# A minibinder against Kanaloavirus DNA endonuclease V

The target is DNA endonuclease V from an unclassified Kanaloavirus, possibly a single domain of it.

Target sequence: MDYKVIDNFLPEYIFPEVQETIVWNPEFPWYISPAVARQPGEDGDDGNWNWYASHTFYDMNRPSSPFWEIIDRYFLETFCKEDMCRSFIRAKANFYANKGDDLIEHPQHMDYGFQHTAAVFSLNTCDGFTRLADGTKIDSVANRIVFFDGSSQHNSTTCTNQKGRFNINFNFL

Starting binder sequence: MGIYFDTDEESEAFYEEVLAKMSPEDQEQYLQVFLEAVEYAEAAGELSPERLAALRRHYRIARKLVRESQQ

Co-folded model of the target and the binder:
């Protein structure tokens, strides 16, 4: 599977600003979802409640957050300059809480069935990872981004050595 | 929209390139995602008339290309 990892993606003086805004800002809104990939109600009480929090910056071919500018300025401009992105689809922050148990690996999924680029930008270092279709693990390292085929199966995890795992997911053509 | 095309010719070239990488089934899925974005924008009323018209135009270009490729 083709993938590309870039460490220290944002300049040293910029990354703390992005991290502060999303991870440490009490005014940053998070929206709770009851499960990463499970249909509500169908599994009954199987003990596999994979709730997480998210914040959508861009969806439906438009910005959907007052925090969009930080994404536009520090990510989209770079993607366009590198000739990586000509049509932007979605940007969403994710928070996977440490639940005090073993590391939980979430079900595999694809973001969209059609071929496109996905990217995961890590806001903190932890023992969580992104697993790609061939089993490759991309560890969560602060200021690391991974680019891969978003139409391929992949999955997220929680973490056990931090309070939570924070990242930003991008989808584009 | 994260990226805007300067001309309809640029938009058409882009969609020709990306749609060529998709199976007919994936092309239909892409059009459906795009249509949902257009319908949301129409209902929400948050885009300027110019931006909404541009969004509709790009959807029509992509849709035309898919239909032509499947004849």
């Amino acid at each position: 599977m083709d993938y590309k990892v870039i460490d220290n993606f944002l300049p040293e003086y910029i990354f703390p600003e992005v991290q502060e805004t999303i991870v440490w800002n009490p005014e940053f809104p998070w929206y709770i979802s009851p499960a990463v990939a499970r249909q509500p109600g169908e599994d009954g009480d199987d003990g596999n409640w994979n709730w997480y929090a998210s914040h959508t910056f861009y969806d439906m071919n438009r910005p959907s957050s007052p925090f969009w500018e930080i994404i536009d300025r520090y990510f989209l401009e770079t993607f366009c300059k590198e000739d990586m992105c000509r049509s932007f689809i979605r940007a969403k922050a994710n928070f996977y809480a440490n639940k005090g148990d073993d590391l939980i690996e979430h079900p595999q999924h694809m973001d969209y069935g059609f071929q496109h680029t996905a990217a995961v930008f890590s806001l903190n270092t932890c023992d969580g990872f992104t697993r790609l279709a061939d089993g490759t693990k991309i560890d969560s390292v602060a200021n690391r981004i991974v680019f891969f085929d978003g139409s391929s199966q992949h999955n997220s995890t929680t973490c056990t050595n931090q309070k939570g795992r924070f990242n930003i997911n991008f989808n584009f053509l | 929209m994260g990226i805007y095309f300067d001309t309809d010719e640029e938009s058409e070239a882009f969609y020709e390139e990306v749609l060529a990488k998709m199976s007919p089934e994936d092309q239909e899925q892409y059009l459906q995602v795009f249509l949902e974005a257009v319908e949301y924008a129409e209902a929400a009323g948050e885009l300027s008339p110019e931006r909404l018209a541009a969004l509709r135009r790009h959807y029509r270009i992509a849709r035309k290309l898919v239909r032509e490729s499947q004849q």

All structures and binding effects here are model predictions, and experiments might show otherwise.

## The edges of the interface

The model suggests that D to S at position 26, in the binder's second helix, raises affinity. D26 only rests against the target's F114, whereas S26 also hydrogen bonds to the backbone of neighboring G113. A small, neutral hydroxyl probably suits this spot better than a carboxylate. The mutation is kept.

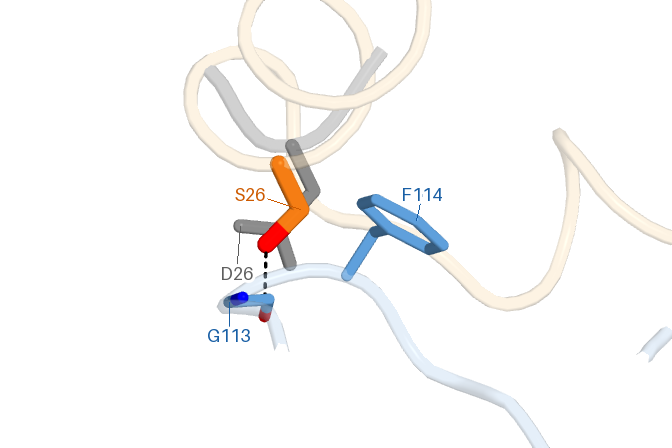
D to S at position 26 beside target G113 and F114, with the old side chain gray, the new one orange and target residues blue. Here and below, any dashes link polar atoms that lie close in one sampled model; a bond that most other predictions lack is treated as absent in the text.

F to R at position 5, in the binder's opening loop, is predicted to disfavor binding strongly. F5 only grazes the target's R86, and the mutant cannot be placed reliably on the target. Repulsion between the arginines is possible, but no contacts are available to confirm it. F5 stays.

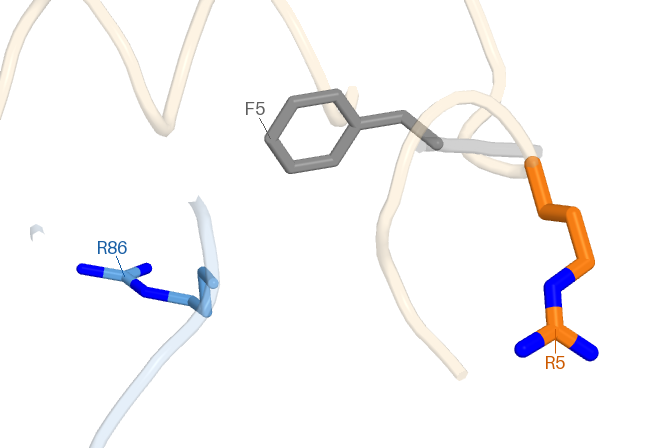
F to R at position 5 near target R86, with the mutant overlaid on the earlier pose.

## The target's F114–Q115 loop and its arginines

Carrying M to Q at position 22 and E to D at position 46, both in loops, the binder is predicted to be stronger than the best design so far. M22 lies against the target's F114, while Q22 lies against Q115 and hydrogen bonds to its backbone. E46 has by now little contact with the target's R62, but the shorter D46 forms a salt bridge to it.

The pose shifts, bringing binder residues I3, F5 and V18 against target residues L76, S87 and R86, respectively. The binder's S26 and Y40 lose their hydrogen bonds to G113 and R62. Either mutation could account for the gain, and both are carried forward.

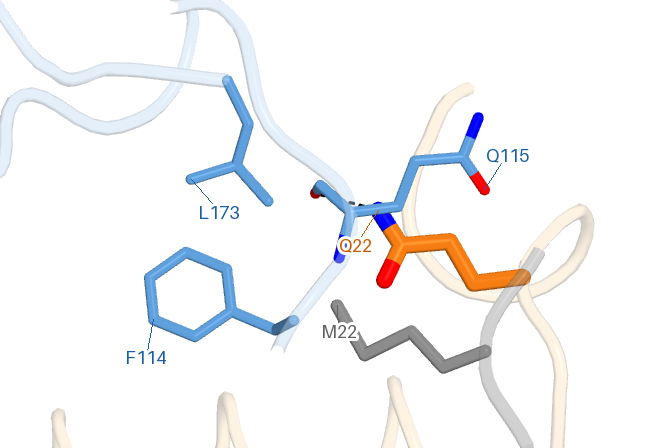
M to Q at position 22, with target F114, Q115 and L173.

The mutant with Q to E at position 29, in the second helix, is expected to bind about as well as the best design so far. Both side chains lie against the target's G113 and F114 and hydrogen bond to the F114 backbone. E29 also bonds to the G113 backbone, a gain perhaps offset by the cost of stripping water from a charge. Q29 stays.

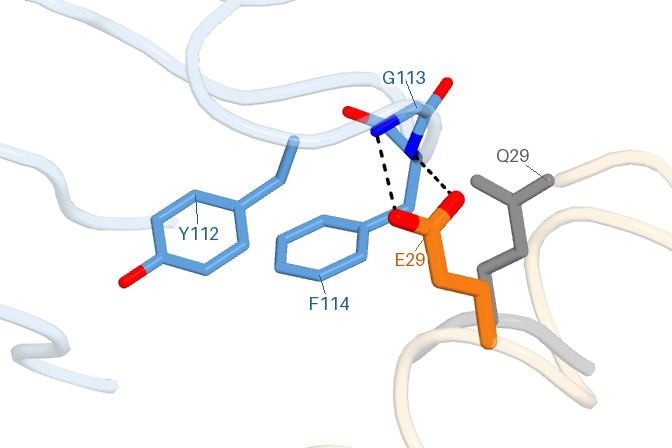
Q to E at position 29, with target Y112, G113 and F114.

The model suggests that Q to I at position 22 leaves affinity far lower. Isoleucine touches the target's F114 and L173 but cannot make glutamine's hydrogen bond to the Q115 backbone. The binder's K21 gains contact with L173, while its I3, F5 and F14 lose contact with L76, S87 and L173, respectively. Nonpolar contact seems a poor substitute for a polar anchor here, and Q22 stays.

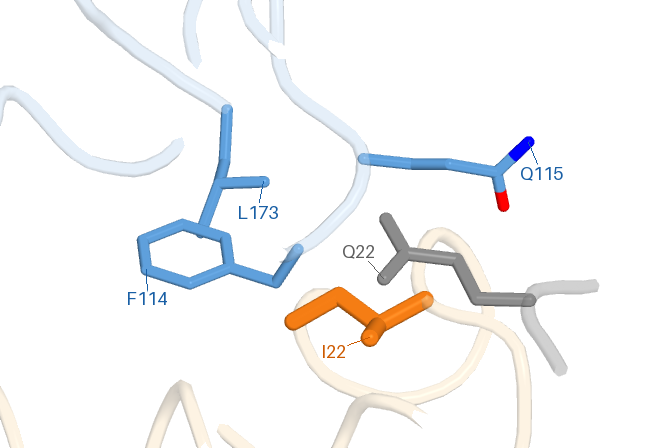
Q to I at position 22, with target F114, Q115 and L173.

Together, F to K at position 14 in the first helix and L to Y at loop position 47 strongly disfavor binding in the model. F14 spans the target's R86, S87 and L173, whereas K14 hardly reaches R86. Y47 makes closer contact than leucine with the target's R62 and hydrogen bonds to its M60 backbone, but the pose shifts and the binder's E17 loses its salt bridge to R86. Trading a ring for a positive charge beside an arginine is a plausible cause, though it is not tested alone. Neither mutation is kept.

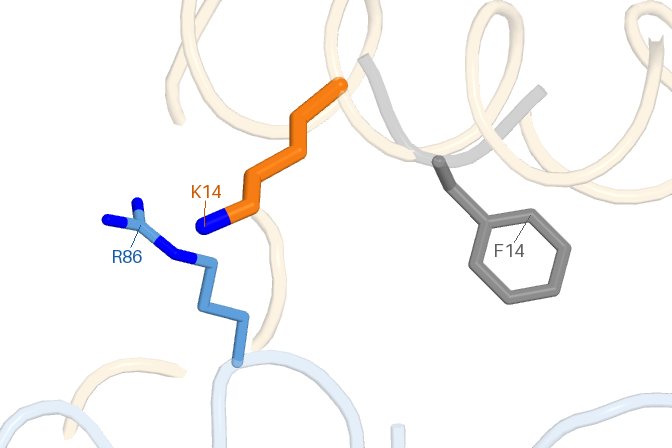
F to K at position 14 near target R86, with the earlier binder overlaid on the new pose.

With S to L at position 26 and D to Q at position 46, the binder is predicted to be far weaker. In the best design so far, S26 touches the target's F114 and now hydrogen bonds to the Q115 backbone, while D46 pairs with R62. The mutations remove both the hydroxyl and the charge, and the model finds no dependable placement. Their effects cannot be separated, and both are dropped.

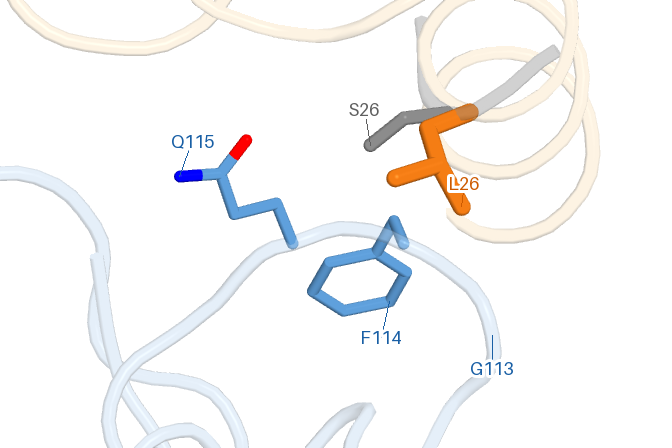
S to L at position 26 near target G113, F114 and Q115, with the mutant overlaid on the earlier pose.

## Around the target's R86 and R62

The mutant with E to Q at position 17, in the first helix, is expected to bind far worse. E17 forms a salt bridge with the target's R86, while Q17, similar in shape but neutral, holds no lasting contact. The binder's I3, F5 and V18 also lose their contacts with L76, S87 and R86. The charge appears to secure this whole side of the interface, and E17 stays.

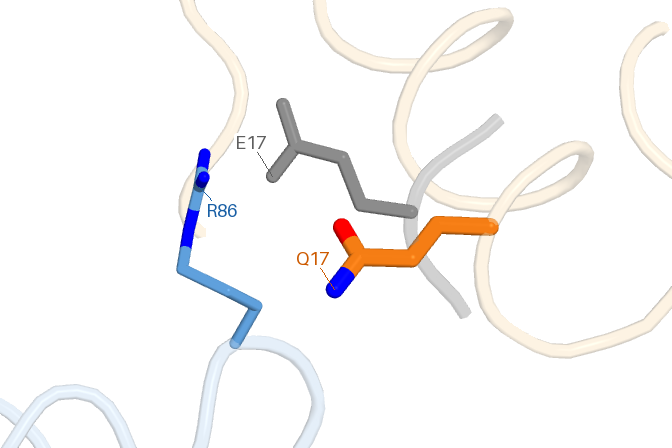
E to Q at position 17, with target R86.

The model suggests that I to V at position 3, combined with E to Q at position 17, lowers affinity. The R86 salt bridge is again absent. I3, in the opening loop, lies against the target's L76 and F88, whereas the smaller V3 meets S87. The pose shifts, and the backbone of the binder's G2 hydrogen bonds to the target's Y58, N61 and F88. These bonds may explain why the loss is milder than with Q17 alone. Neither mutation is kept.

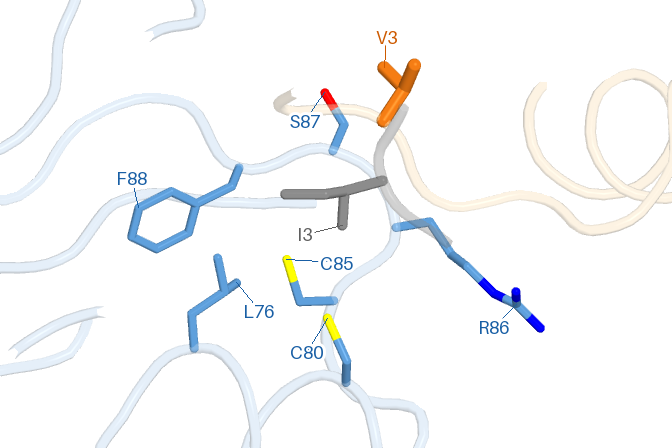
I to V at position 3, with target L76, C80 and C85 through F88.

D to S at position 46 is predicted to disfavor binding strongly. Serine cannot form aspartate's salt bridge and scarcely meets the target's R62. The binder's Y40 regains a hydrogen bond to R62, but its I3, F5 and V18 lose the same contacts as with Q17 alone. A neutral hydrogen bond apparently cannot replace the charge pair, and D46 stays.

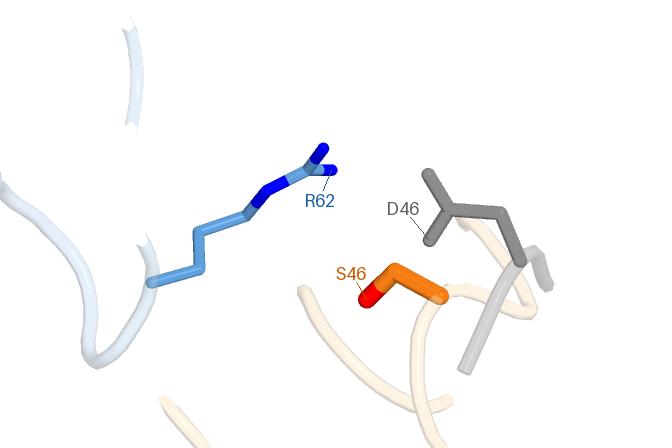
D to S at position 46, with target R62.

Carrying W in place of D at position 46, the binder is probably far weaker, according to the model. The large ring lies against the target's R62, but the salt bridge is gone and the binder's F5 leaves S87. Neutral residues both small and large fare badly here, which suggests that charge matters more than contact area. D46 is retained.

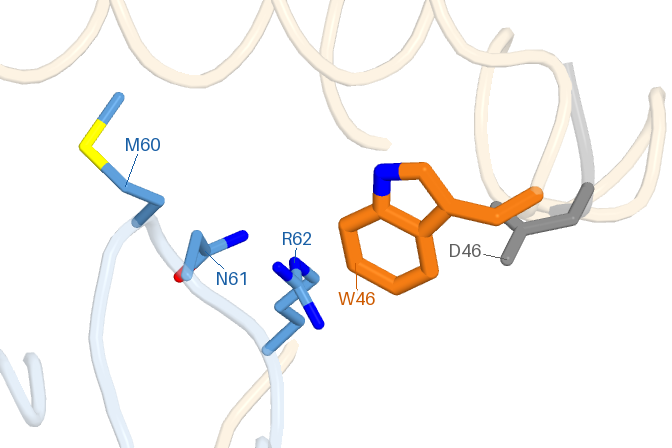
D to W at position 46, with target M60, N61 and R62.

## From the target's Q115 across to M60

The mutant with M to Q at position 1 and Q to V at position 22 is expected to bind far worse. M1 only brushes the target's R86, and Q1 has no persistent partner. V22 still touches the target's Q115 but cannot hydrogen bond to it, although the backbone of the binder's S23 now does. The result with isoleucine points to position 22 as the likelier cause. Both mutations are dropped.

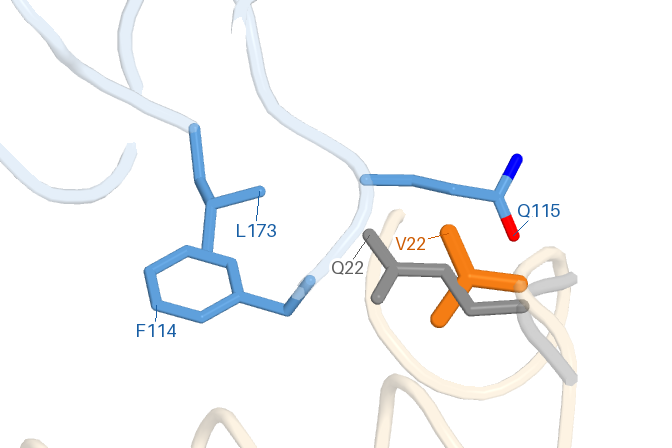
Q to V at position 22, with target F114, Q115 and L173.

The model suggests that V to F at position 33 with A to I at position 37, both in the second helix, leaves affinity higher. F33 keeps valine's contacts with the target's Y112 and F114 and also reaches I89. I37 keeps alanine's contact with the target's M60 and adds N61. The binder's S26 no longer touches F114. The larger side chains probably fill the interface better, though neither can be credited alone. Both are carried forward.

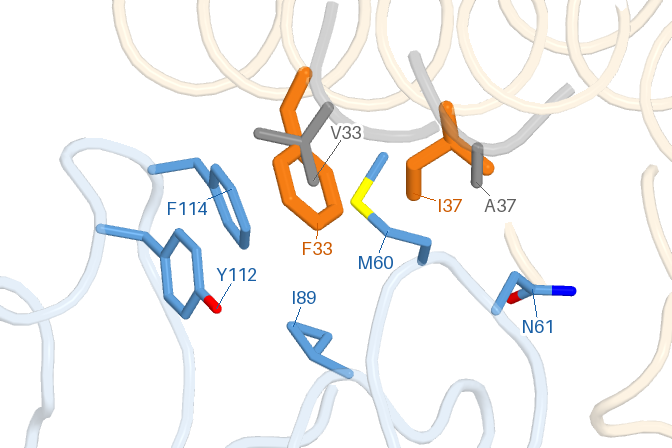
V to F at position 33 and A to I at position 37, with target M60, N61, I89, Y112 and F114.

Q to K at position 29 with E to D at position 36, in the same helix, has a roughly neutral influence on predicted binding. K29 still lies along the target's G113 and F114 but lacks glutamine's hydrogen bond. Either acid at position 36 only skims the target's M60. Since Q, E and K all seem tolerated at position 29, contact may matter more there than charge or hydrogen bonding. Neither mutation is adopted.

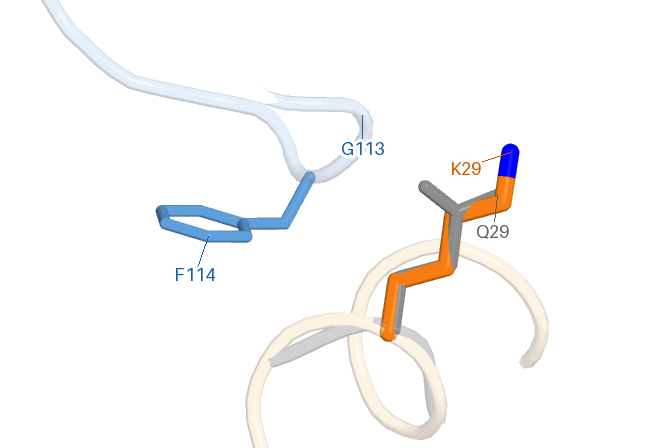
Q to K at position 29, with target G113 and F114.

Carrying F to A at position 14 and F to L at position 33, the binder is predicted to be far weaker. A14 retains contact with the target's R86 but not S87 or L173, and L33 retains Y112 and F114 but not I89. New contacts from the binder's Y15, S26 and Y30 evidently do not compensate. As in the K14 mutant, the binder's E17 loses its salt bridge, hinting that F14 helps hold that pair in place, though the two mutations are not separated. Both rings stay.

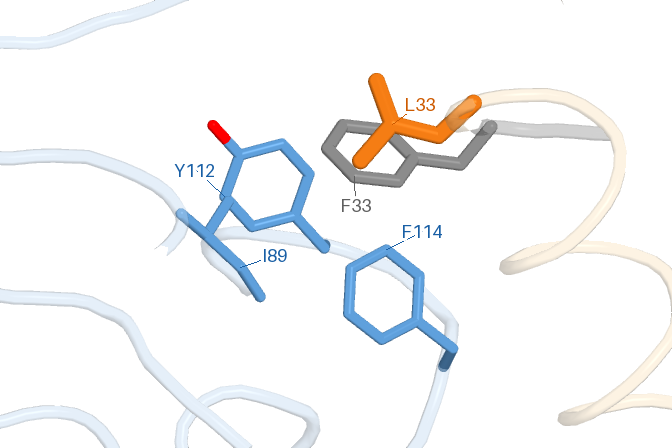
F to L at position 33, with target I89, Y112 and F114.

## The target's N61 and S87

The mutant with I to E at position 37 is expected to bind better. Glutamate preserves isoleucine's contact with the target's M60 and turns a simple contact with N61 into a hydrogen bond, although the binder's M1 loses touch with C80. A nonpolar stem with a polar tip seems well matched to a methionine beside an asparagine. E37 is kept.

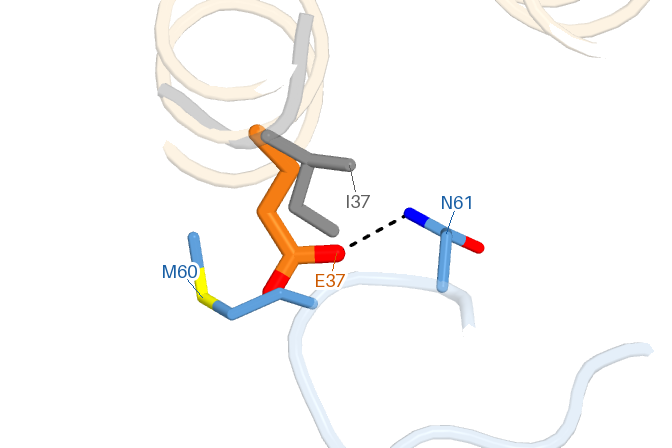
I to E at position 37, with target M60 and N61.

The model suggests that Y to E at position 4, with F to Y at position 34, leaves affinity about where it was. Y4, in the opening loop, only grazes the target's Y58, W68 and L76, whereas E4 hydrogen bonds to S87 and the F88 backbone. Either ring at position 34, in the second helix, hardly meets the target's N61. The binder's M1 gains contact with Y58 and L76, but its I3 leaves L76, C80 and R86, so gains and losses may cancel. Neither mutation is kept.

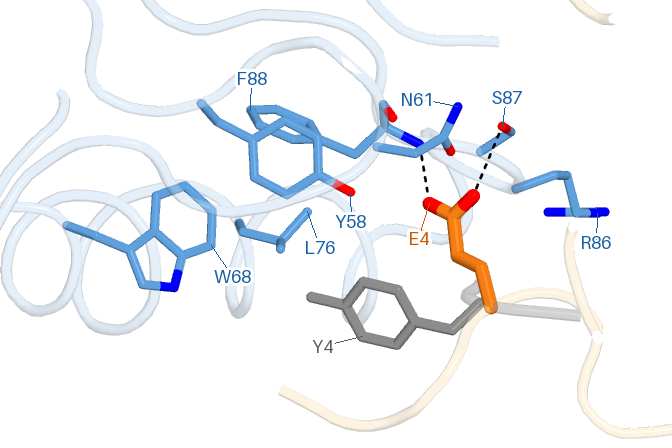
Y to E at position 4, with target Y58, N61, W68, L76 and R86 through F88.

## The interface as a whole

The best design overall carries Q22, S26, F33, E37 and D46. It is predicted to bind far better than the starting design, and its interface is modelled with confidence.

Final binder sequence: MGIYFDTDEESEAFYEEVLAKQSPESQEQYLQFFLEEVEYAEAAGDLSPERLAALRRHYRIARKLVRESQQ

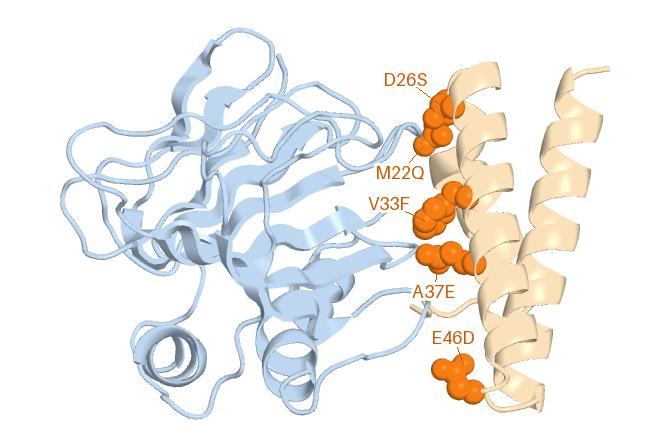
The final complex, with the target pale blue, the binder pale orange and side chains that differ from the start as orange spheres.

The predictions favor an acidic partner for each of the target's interface arginines: the binder's E17 for R86 and D46 for R62. They also favor polar side chains that can bond to the target's Q115 backbone, Q22 and S26, and a glutamate at position 37 that lies over M60 and reaches N61.

Among these polar anchors, the favored design places aromatic rings: F14 against the target's R86, S87 and L173, and F33 against I89, Y112 and F114. The evidence for both comes from paired mutations. Binder position 29 appears to accept long polar side chains of either charge or none.

The changes to avoid, by these predictions, are neutral residues at binder positions 17 and 46, branched nonpolar residues at 22, arginine at 5, and probably the loss of either ring or added positive charge near the target's R86.